# Designing a helical minibinder against a DUF3343 protein

The target was a DUF3343 domain-containing protein from an Oscillospiraceae bacterium, possibly a single domain of it: MQRYCFTFRSITSAMQAQTLLKQAGIPAALMRTPSELRTHGCGYCLSVGEKSYFASESILMQGEKRYQKSYQRTEHGSWQEVEA

The starting design was a minibinder of 73 residues: SEEAIEAGERAKRAVYGPNPTPEQRREIRLLMGDVLREMRRARRAIARGEDVGENRELYRKLADFYEVLARVL

Folding the sequences together gives this model.
């Protein structure tokens, strides 16, 4: 189950981040940001599994592939922002 | 390409399941449209001589992604 996503303003920035994660062996699906999260122009996201979240966050922060926010899917199917 | 086919099957398994719902298909079609728009932008930049190498690589990656989405649809 895809439990986490990182949001981006553009497809290009999302694809760059996806490439970086792939180079580290982390698969990430690029998709449109869930409609309930599309409040401030972040229309794209990379979805990763639960086991990959920490590594993905570290890699993107260190590689300076700026995602806007990250979200976790709750047990009830809604999304909650991951606190910094 | 074979890479796009494999990536499409992984995406189908991981995100959409074997039969995307009508809403998921609509989202995929919208994303495919966004990808085409970015591809056209990259081609225009190439035609203007702007960052040609970078935009050619971007175009290739966008085309591969478009094929992945088409395989899921």
């Amino acid at each position: 189950m895809q439990r986490y996503c990182f949001t981006f303003r553009s497809i290009t920035s999302a694809m760059q981040a996806q490439t970086l994660l792939k180079q580290a062996g982390i698969p990430a699906a690029l998709m449109r940001t869930p409609s309930e999260l599309r409040t401030h122009g972040c229309g794209y996201c990379l979805s990763v599994g639960e086991k990959s979240y920490f590594a993905s966050e570290s890699i993107l922060m260190q590689g300076e592939k700026r995602y806007q926010k990250s979200y976790q899917r709750t047990e009830h199917g809604s999304w909650q922002e991951v606190e910094a | 390409s074979e890479e796009a086919i494999e990536a499409g099957e992984r995406a189908k398994r991981a995100v959409y399941g074997p039969n995307p719902t009508p809403e998921q298909r609509r989202e995929i079609r919208l994303l495919m449209g966004d990808v085409l728009r970015e591809m056209r932008r990259a081609r225009r930049a190439i035609a203007r001589g702007e960052d040609v190498g970078e935009n050619r690589e971007l175009y290739r990656k966008l085309a591969d992604f478009y094929e992945v989405l088409a395989r899921v649809l």

The site on the target comprised helical residues I11, T12, M15, Q18, T19, K22 and R38, strand residues A29, L30, M31, R32, Y44 and S47, and loop residues Q2, P27 and A28. At the outset, the binder's second helix laid E27, L30, L31 and D34 against the region around target R32 and Y44, while its third helix set L62 on target M15 and F65 on target L30.

All structures and binding outcomes described here were predicted computationally, and none was measured. Each step was made on, and compared with, the best design so far, called the working design.

## The rim of the interface

The first step made the substitution R37→Q in the binder's second helix, where the arginine had no steady contact with the target. Predicted binding was essentially unchanged. The glutamine found no lasting partner either, suggesting that the charge here mattered little, and the starting sequence remained the working design.

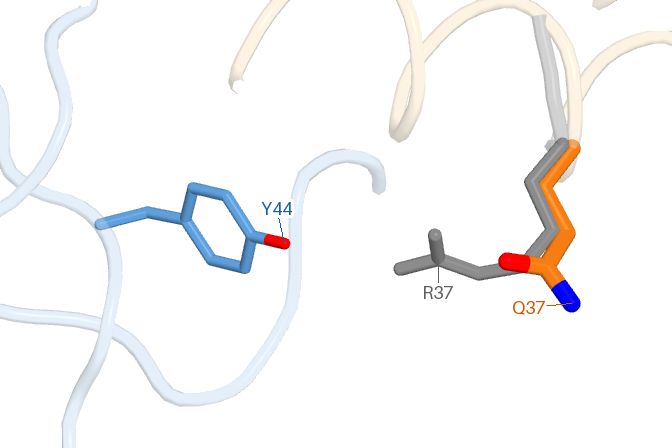
R37→Q is shown with target Y44, with the old side chain in gray, the new one in orange and the target in blue. Dashes in these pictures mark polar contacts in a single prediction; a bond that most other predictions lack is treated as absent in the text.

The second step combined A7→E in the first helix with A70→K in the third. Neither alanine had consistently touched the target. The modelled interface improved, and both substitutions entered the working design. E7 packed against target K22 and formed a salt bridge with it, while K70 made no steady contact. Pairing opposite charges offered a plausible explanation, but the gain could not be assigned to either substitution alone.

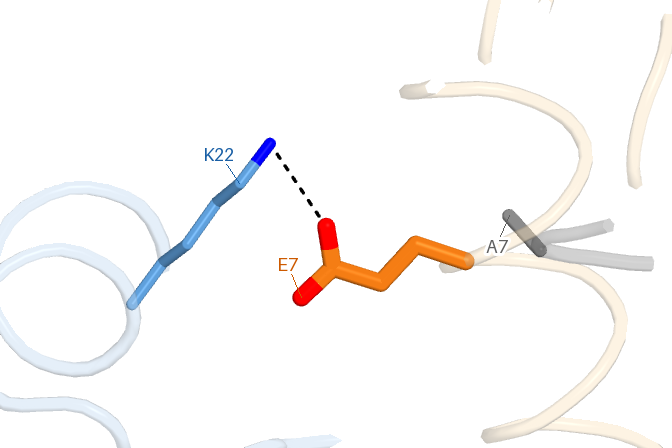
A7→E is shown with target K22.

## Contacts along the target's strands and helix

Step three paired K12→M with L62→E. Binder K12 had donated a hydrogen bond to the backbone of target L30, and binder L62 had rested on target M15. Predicted binding was far weaker, and the pair was rejected. The variant had no reliable bound position from which to read contacts. Methionine cannot donate the lysine's hydrogen bond, and glutamate brought a charge to a nonpolar contact, so either could have been responsible.

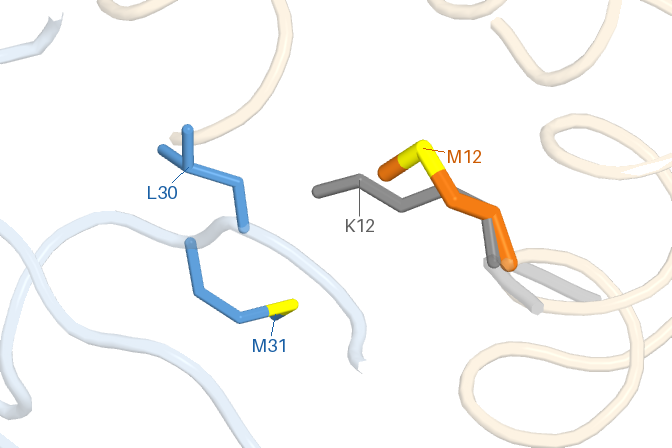
K12→M is shown with target L30 and M31, the variant being laid onto the earlier design's pose.

Step four introduced L31→Y and D34→E in the second helix. L31 had nestled against target M31, R32 and Y44, while D34 had both touched Y44 and hydrogen-bonded to it. The result was a much poorer predicted binder and was discarded. It could not be placed on the target with confidence. Both new side chains were larger and may have crowded the patch, although this step did not separate their effects.

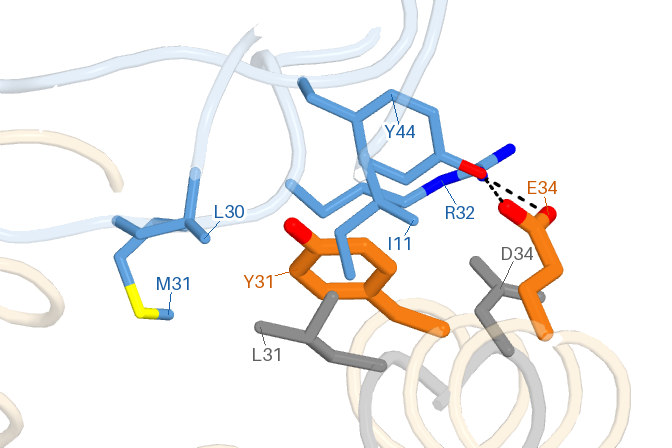
L31→Y and D34→E are shown with target I11, L30, M31, R32 and Y44.

In step five, E7→L replaced the glutamate that had lain against target K22 in a salt bridge. The modelled interface deteriorated, so E7 stayed. Leucine touched target K22 and P27 but could not pair with the lysine's charge. A bulky nonpolar group may have been ill suited to this edge of the site, despite the added packing.

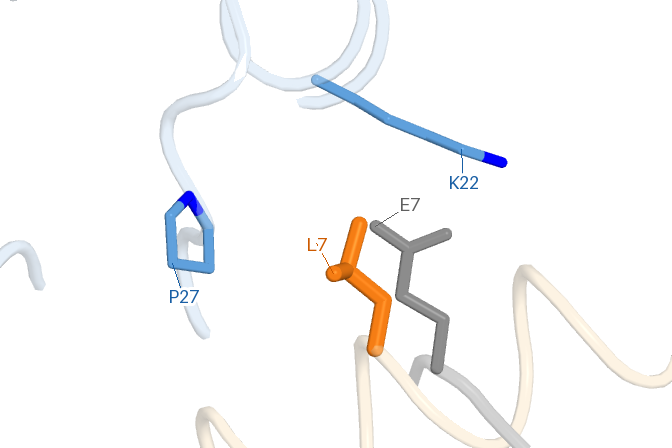
E7→L is shown with target K22 and P27.

Step six made L31→Y alone, again replacing the leucine seated among target M31, R32 and Y44. This was predicted to diminish binding sharply, and leucine was retained. Once more, no trustworthy bound arrangement emerged. The tyrosine was therefore sufficient for a loss like that of step four, probably because its rigid ring did not fit the space leucine had filled. The effect of D34→E remained unknown.

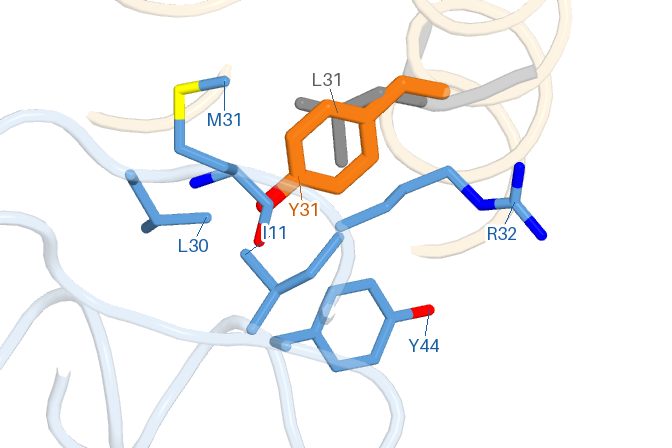
L31→Y is shown with target I11, L30, M31, R32 and Y44, the variant being laid onto the earlier design's pose.

Step seven joined L30→P with L62→A. Binder L30 had leaned on target R32, and L62 on target M15. Predicted binding was much weaker, and neither substitution was kept. Both new residues still touched the same partners, but contacts shifted elsewhere. Binder E7 left target K22, and K12 lost its hydrogen bond to the target backbone. Meanwhile, binder L31, D34 and E38 gained contacts with target L30, R32 and T12, respectively. Proline tends to distort a helix and alanine offers little packing surface, so either might have unsettled the fit.

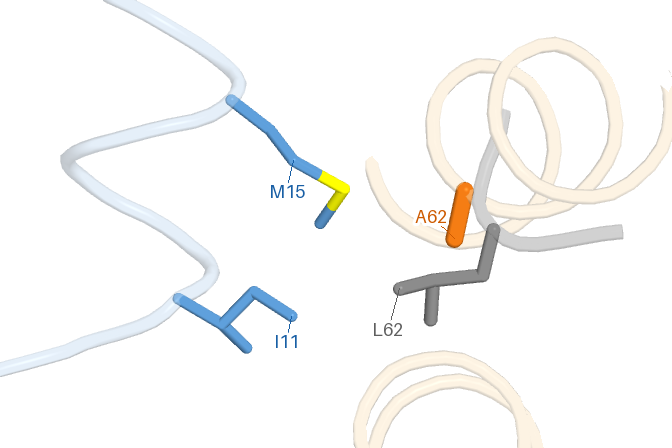
L62→A is shown with target I11 and M15.

## The first helix and the strand backbone

Step eight made the single substitution K12→Q, at the lysine hydrogen-bonded to the backbone of target L30. The variant was a better predicted binder and became the working design, carrying E7 and K70 with it. Glutamine preserved the hydrogen bond and also packed on target A29. Binder E7 no longer packed on target K22, though their salt bridge persisted, and binder Y16 lost contact with target M31. A neutral amide probably suited this spot because it could bond to the strand without bringing a charge close against it.

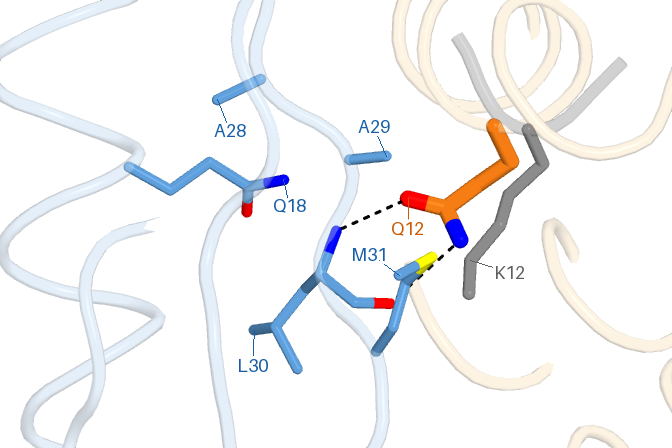
K12→Q is shown with target Q18, A28, A29, L30 and M31.

In step nine, Q12→Y exchanged that glutamine, with its A29 contact and backbone hydrogen bond, for an aromatic residue. Predicted binding was weaker, and Q12 remained. Tyrosine still hydrogen-bonded to the backbone of target L30 and packed on both A29 and L30. Binder E7 and A11 also gained packing on target K22 and A29, respectively. These contacts did not explain the loss, though the large ring may have made the bond only at the cost of strain.

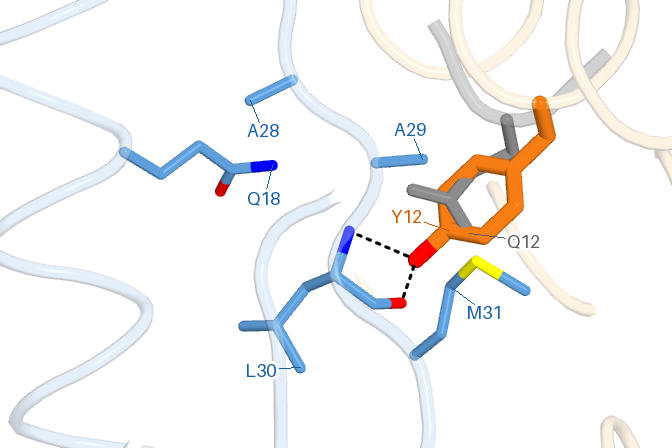
Q12→Y is shown with target Q18, A28, A29, L30 and M31.

Step ten combined A11→E with L30→R. Binder A11 had only grazed target P27, A28 and A29, whereas binder L30 had rested on target R32. The modelled interface was about as good as before, and the pair was not adopted. E11 packed on target P27, while binder E7 traded its salt bridge with target K22 for a packing contact. R30 maintained contact with target R32 despite their like charges. Both positions may have been permissive, or opposing effects may have cancelled.

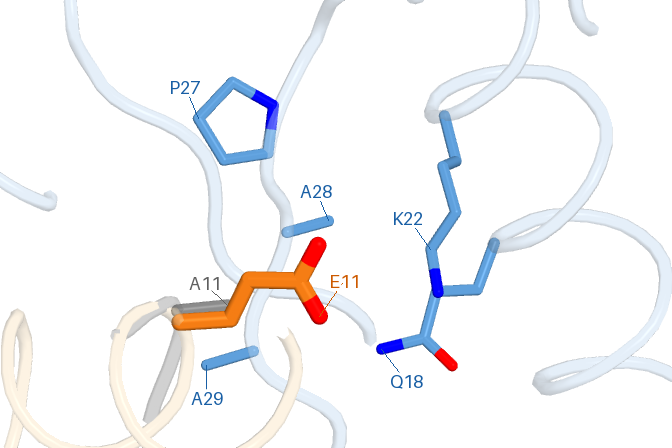
A11→E is shown with target Q18, K22, P27, A28 and A29.

Step eleven made Q12→T and L62→Y together. Q12 had engaged target A29 and the L30 backbone, and L62 had covered target M15. The combination was predicted to diminish binding and was set aside. The threonine scarcely reached target A29 and made no hydrogen bond to the strand. Y62 packed on target I11 and M15 and hydrogen-bonded to target T12, while binder Y16 regained target M31. Threonine was plausibly too short for glutamine's role, but the tyrosine could also have contributed to the loss.

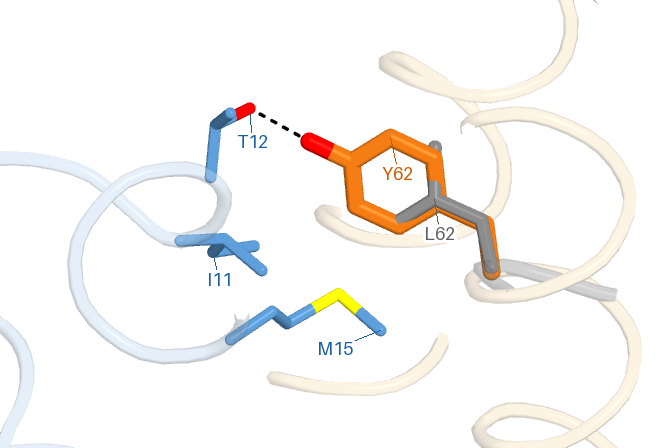
L62→Y is shown with target I11, T12 and M15.

## Around target I11, R32 and K22

In step twelve, V35→I enlarged a second-helix residue that had just brushed target I11. Predicted binding held steady, so the working design kept valine. Isoleucine did pack on target I11, but this small addition of nonpolar contact apparently counted for little.

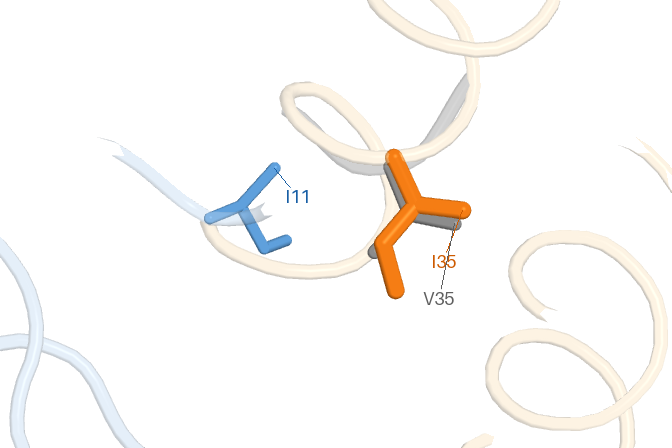
V35→I is shown with target I11.

Step thirteen, L30→E, put an acid in place of the binder leucine lying against target R32. The variant was neither a better nor a poorer predicted binder and was not carried forward. E30 kept the packing and formed a salt bridge with target R32. Binder D34 gained one too, while binder E27 lost its own. The arginine seemed mainly to have changed partners. Together with the arginine of step ten, this suggested that charge mattered little at binder position 30.

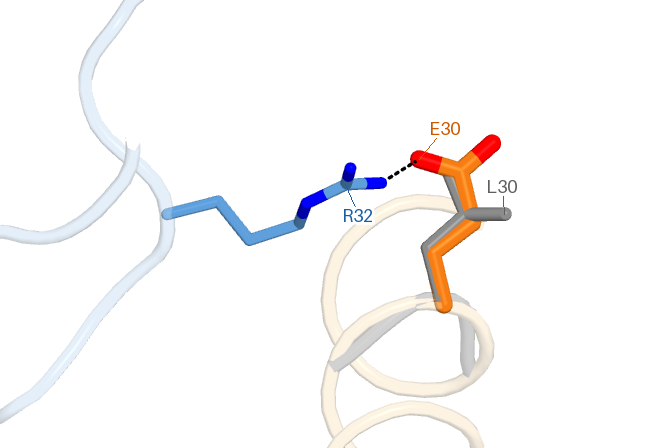
L30→E is shown with target R32.

Step fourteen, E7→A, restored the original residue in place of the glutamate salt-bridged to target K22. There was no appreciable change in predicted binding, and E7 stayed in the working design. Alanine made only glancing contact with K22, so the bridge appeared dispensable, at least with Q12 present. This cautioned against crediting it for the gain in step two. It also suggested that leucine's cost in step five came from its nonpolar bulk, although that variant still had K12.

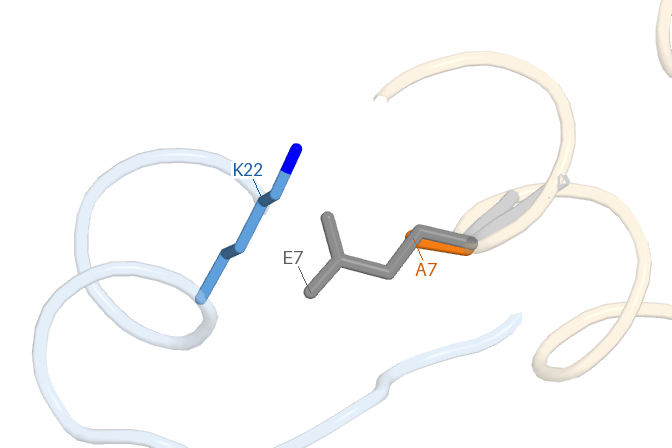
E7→A is shown with target K22.

## The third helix and its neighbours

In step fifteen, F65→L replaced the ring that had packed on target L30. The modelled interface fared about the same, and F65 was retained. Leucine contacted target M15 instead, which suggested that either nonpolar side chain could find a useful surface here.

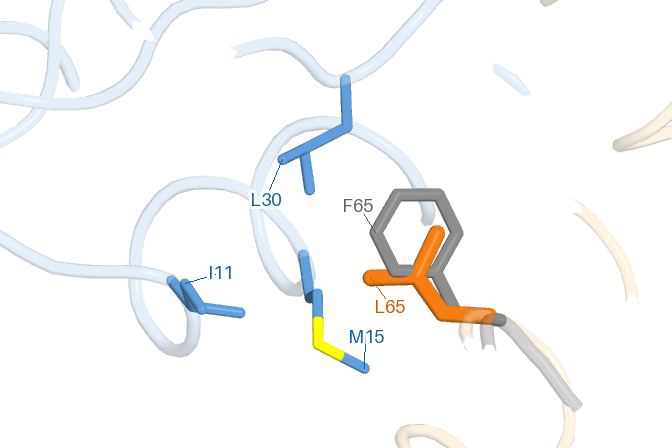
F65→L is shown with target I11, M15 and L30.

Step sixteen paired A14→F in the first helix with K61→R in the third. A14 had been in marginal contact with target Q2, and K61 with target M15 and T19. Predicted binding was comparable, leaving the working design unchanged. F14 packed on target Q2, and R61 hydrogen-bonded to target T19. Such peripheral contacts may have repaid little more than the cost of displacing water and fixing the side chains in place.

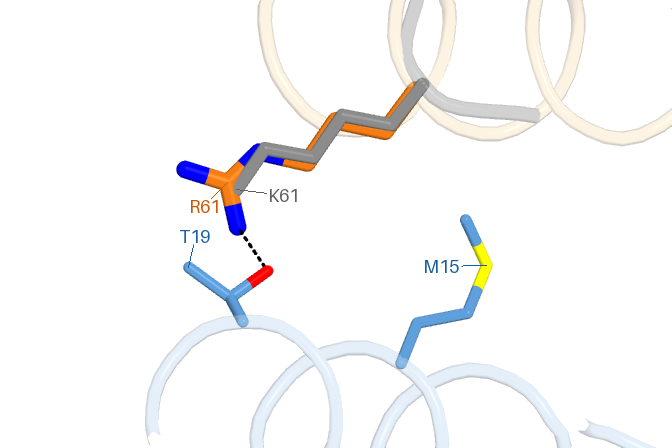
K61→R is shown with target M15 and T19.

Step seventeen made L58→Q, at a leucine that had rested against target T12. It was predicted neither to boost nor to diminish binding, and was not kept. Glutamine replaced the packing with a hydrogen bond to T12. Threonine bears both a methyl and a hydroxyl group, which may explain why either kind of partner served.

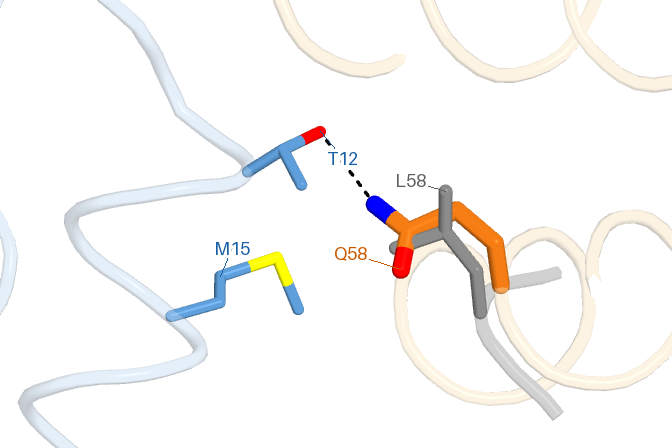
L58→Q is shown with target T12 and M15.

## What the target asks of a binder

The best design overall was the one from step eight, carrying A7→E, K12→Q and A70→K: SEEAIEEGERAQRAVYGPNPTPEQRREIRLLMGDVLREMRRARRAIARGEDVGENRELYRKLADFYEVLKRVL

Its predicted binding was far stronger than that of the starting design, and its interface was modelled with confidence.

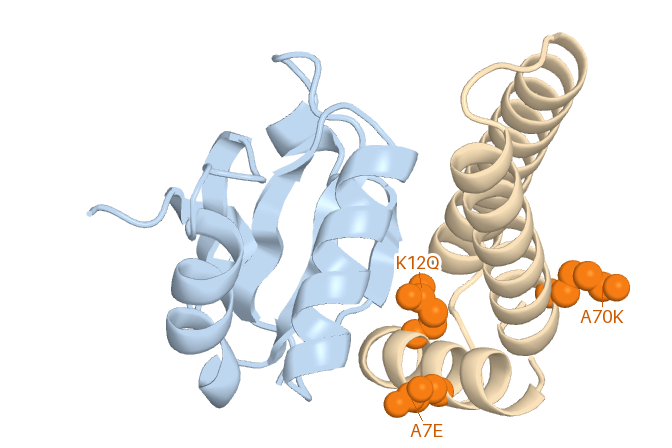
The whole final complex is shown with the target in pale blue, the binder in pale orange and the side chains that differ from the start as orange spheres.

The predictions favored a snug aliphatic residue at binder position 31, where leucine met target L30, M31, R32 and Y44. At position 12 they favored glutamine, a flexible, neutral hydrogen-bond donor able to reach the backbone of target L30. Leucine at position 62, on target M15, was the prudent choice: every variant that replaced it was a poorer predicted binder, though each carried a second substitution.

Around these positions, binder D34 hydrogen-bonded to target Y44, E27 paired with target R32 and R38, and V15 packed on target Q2 and M31. None was substituted alone, so their individual worth remained uncertain. Position 65 accepted phenylalanine or leucine, position 58 leucine or glutamine, and position 7 glutamate or alanine. Position 30 tolerated either charge.

The predictions argued against tyrosine at binder positions 31 and 12 and leucine at position 7, and, less directly, against a helix-breaking proline at position 30. Extra contacts at the rim brought little, and the modelled interface depended more on side chains of suitable size and polarity at positions 12 and 31.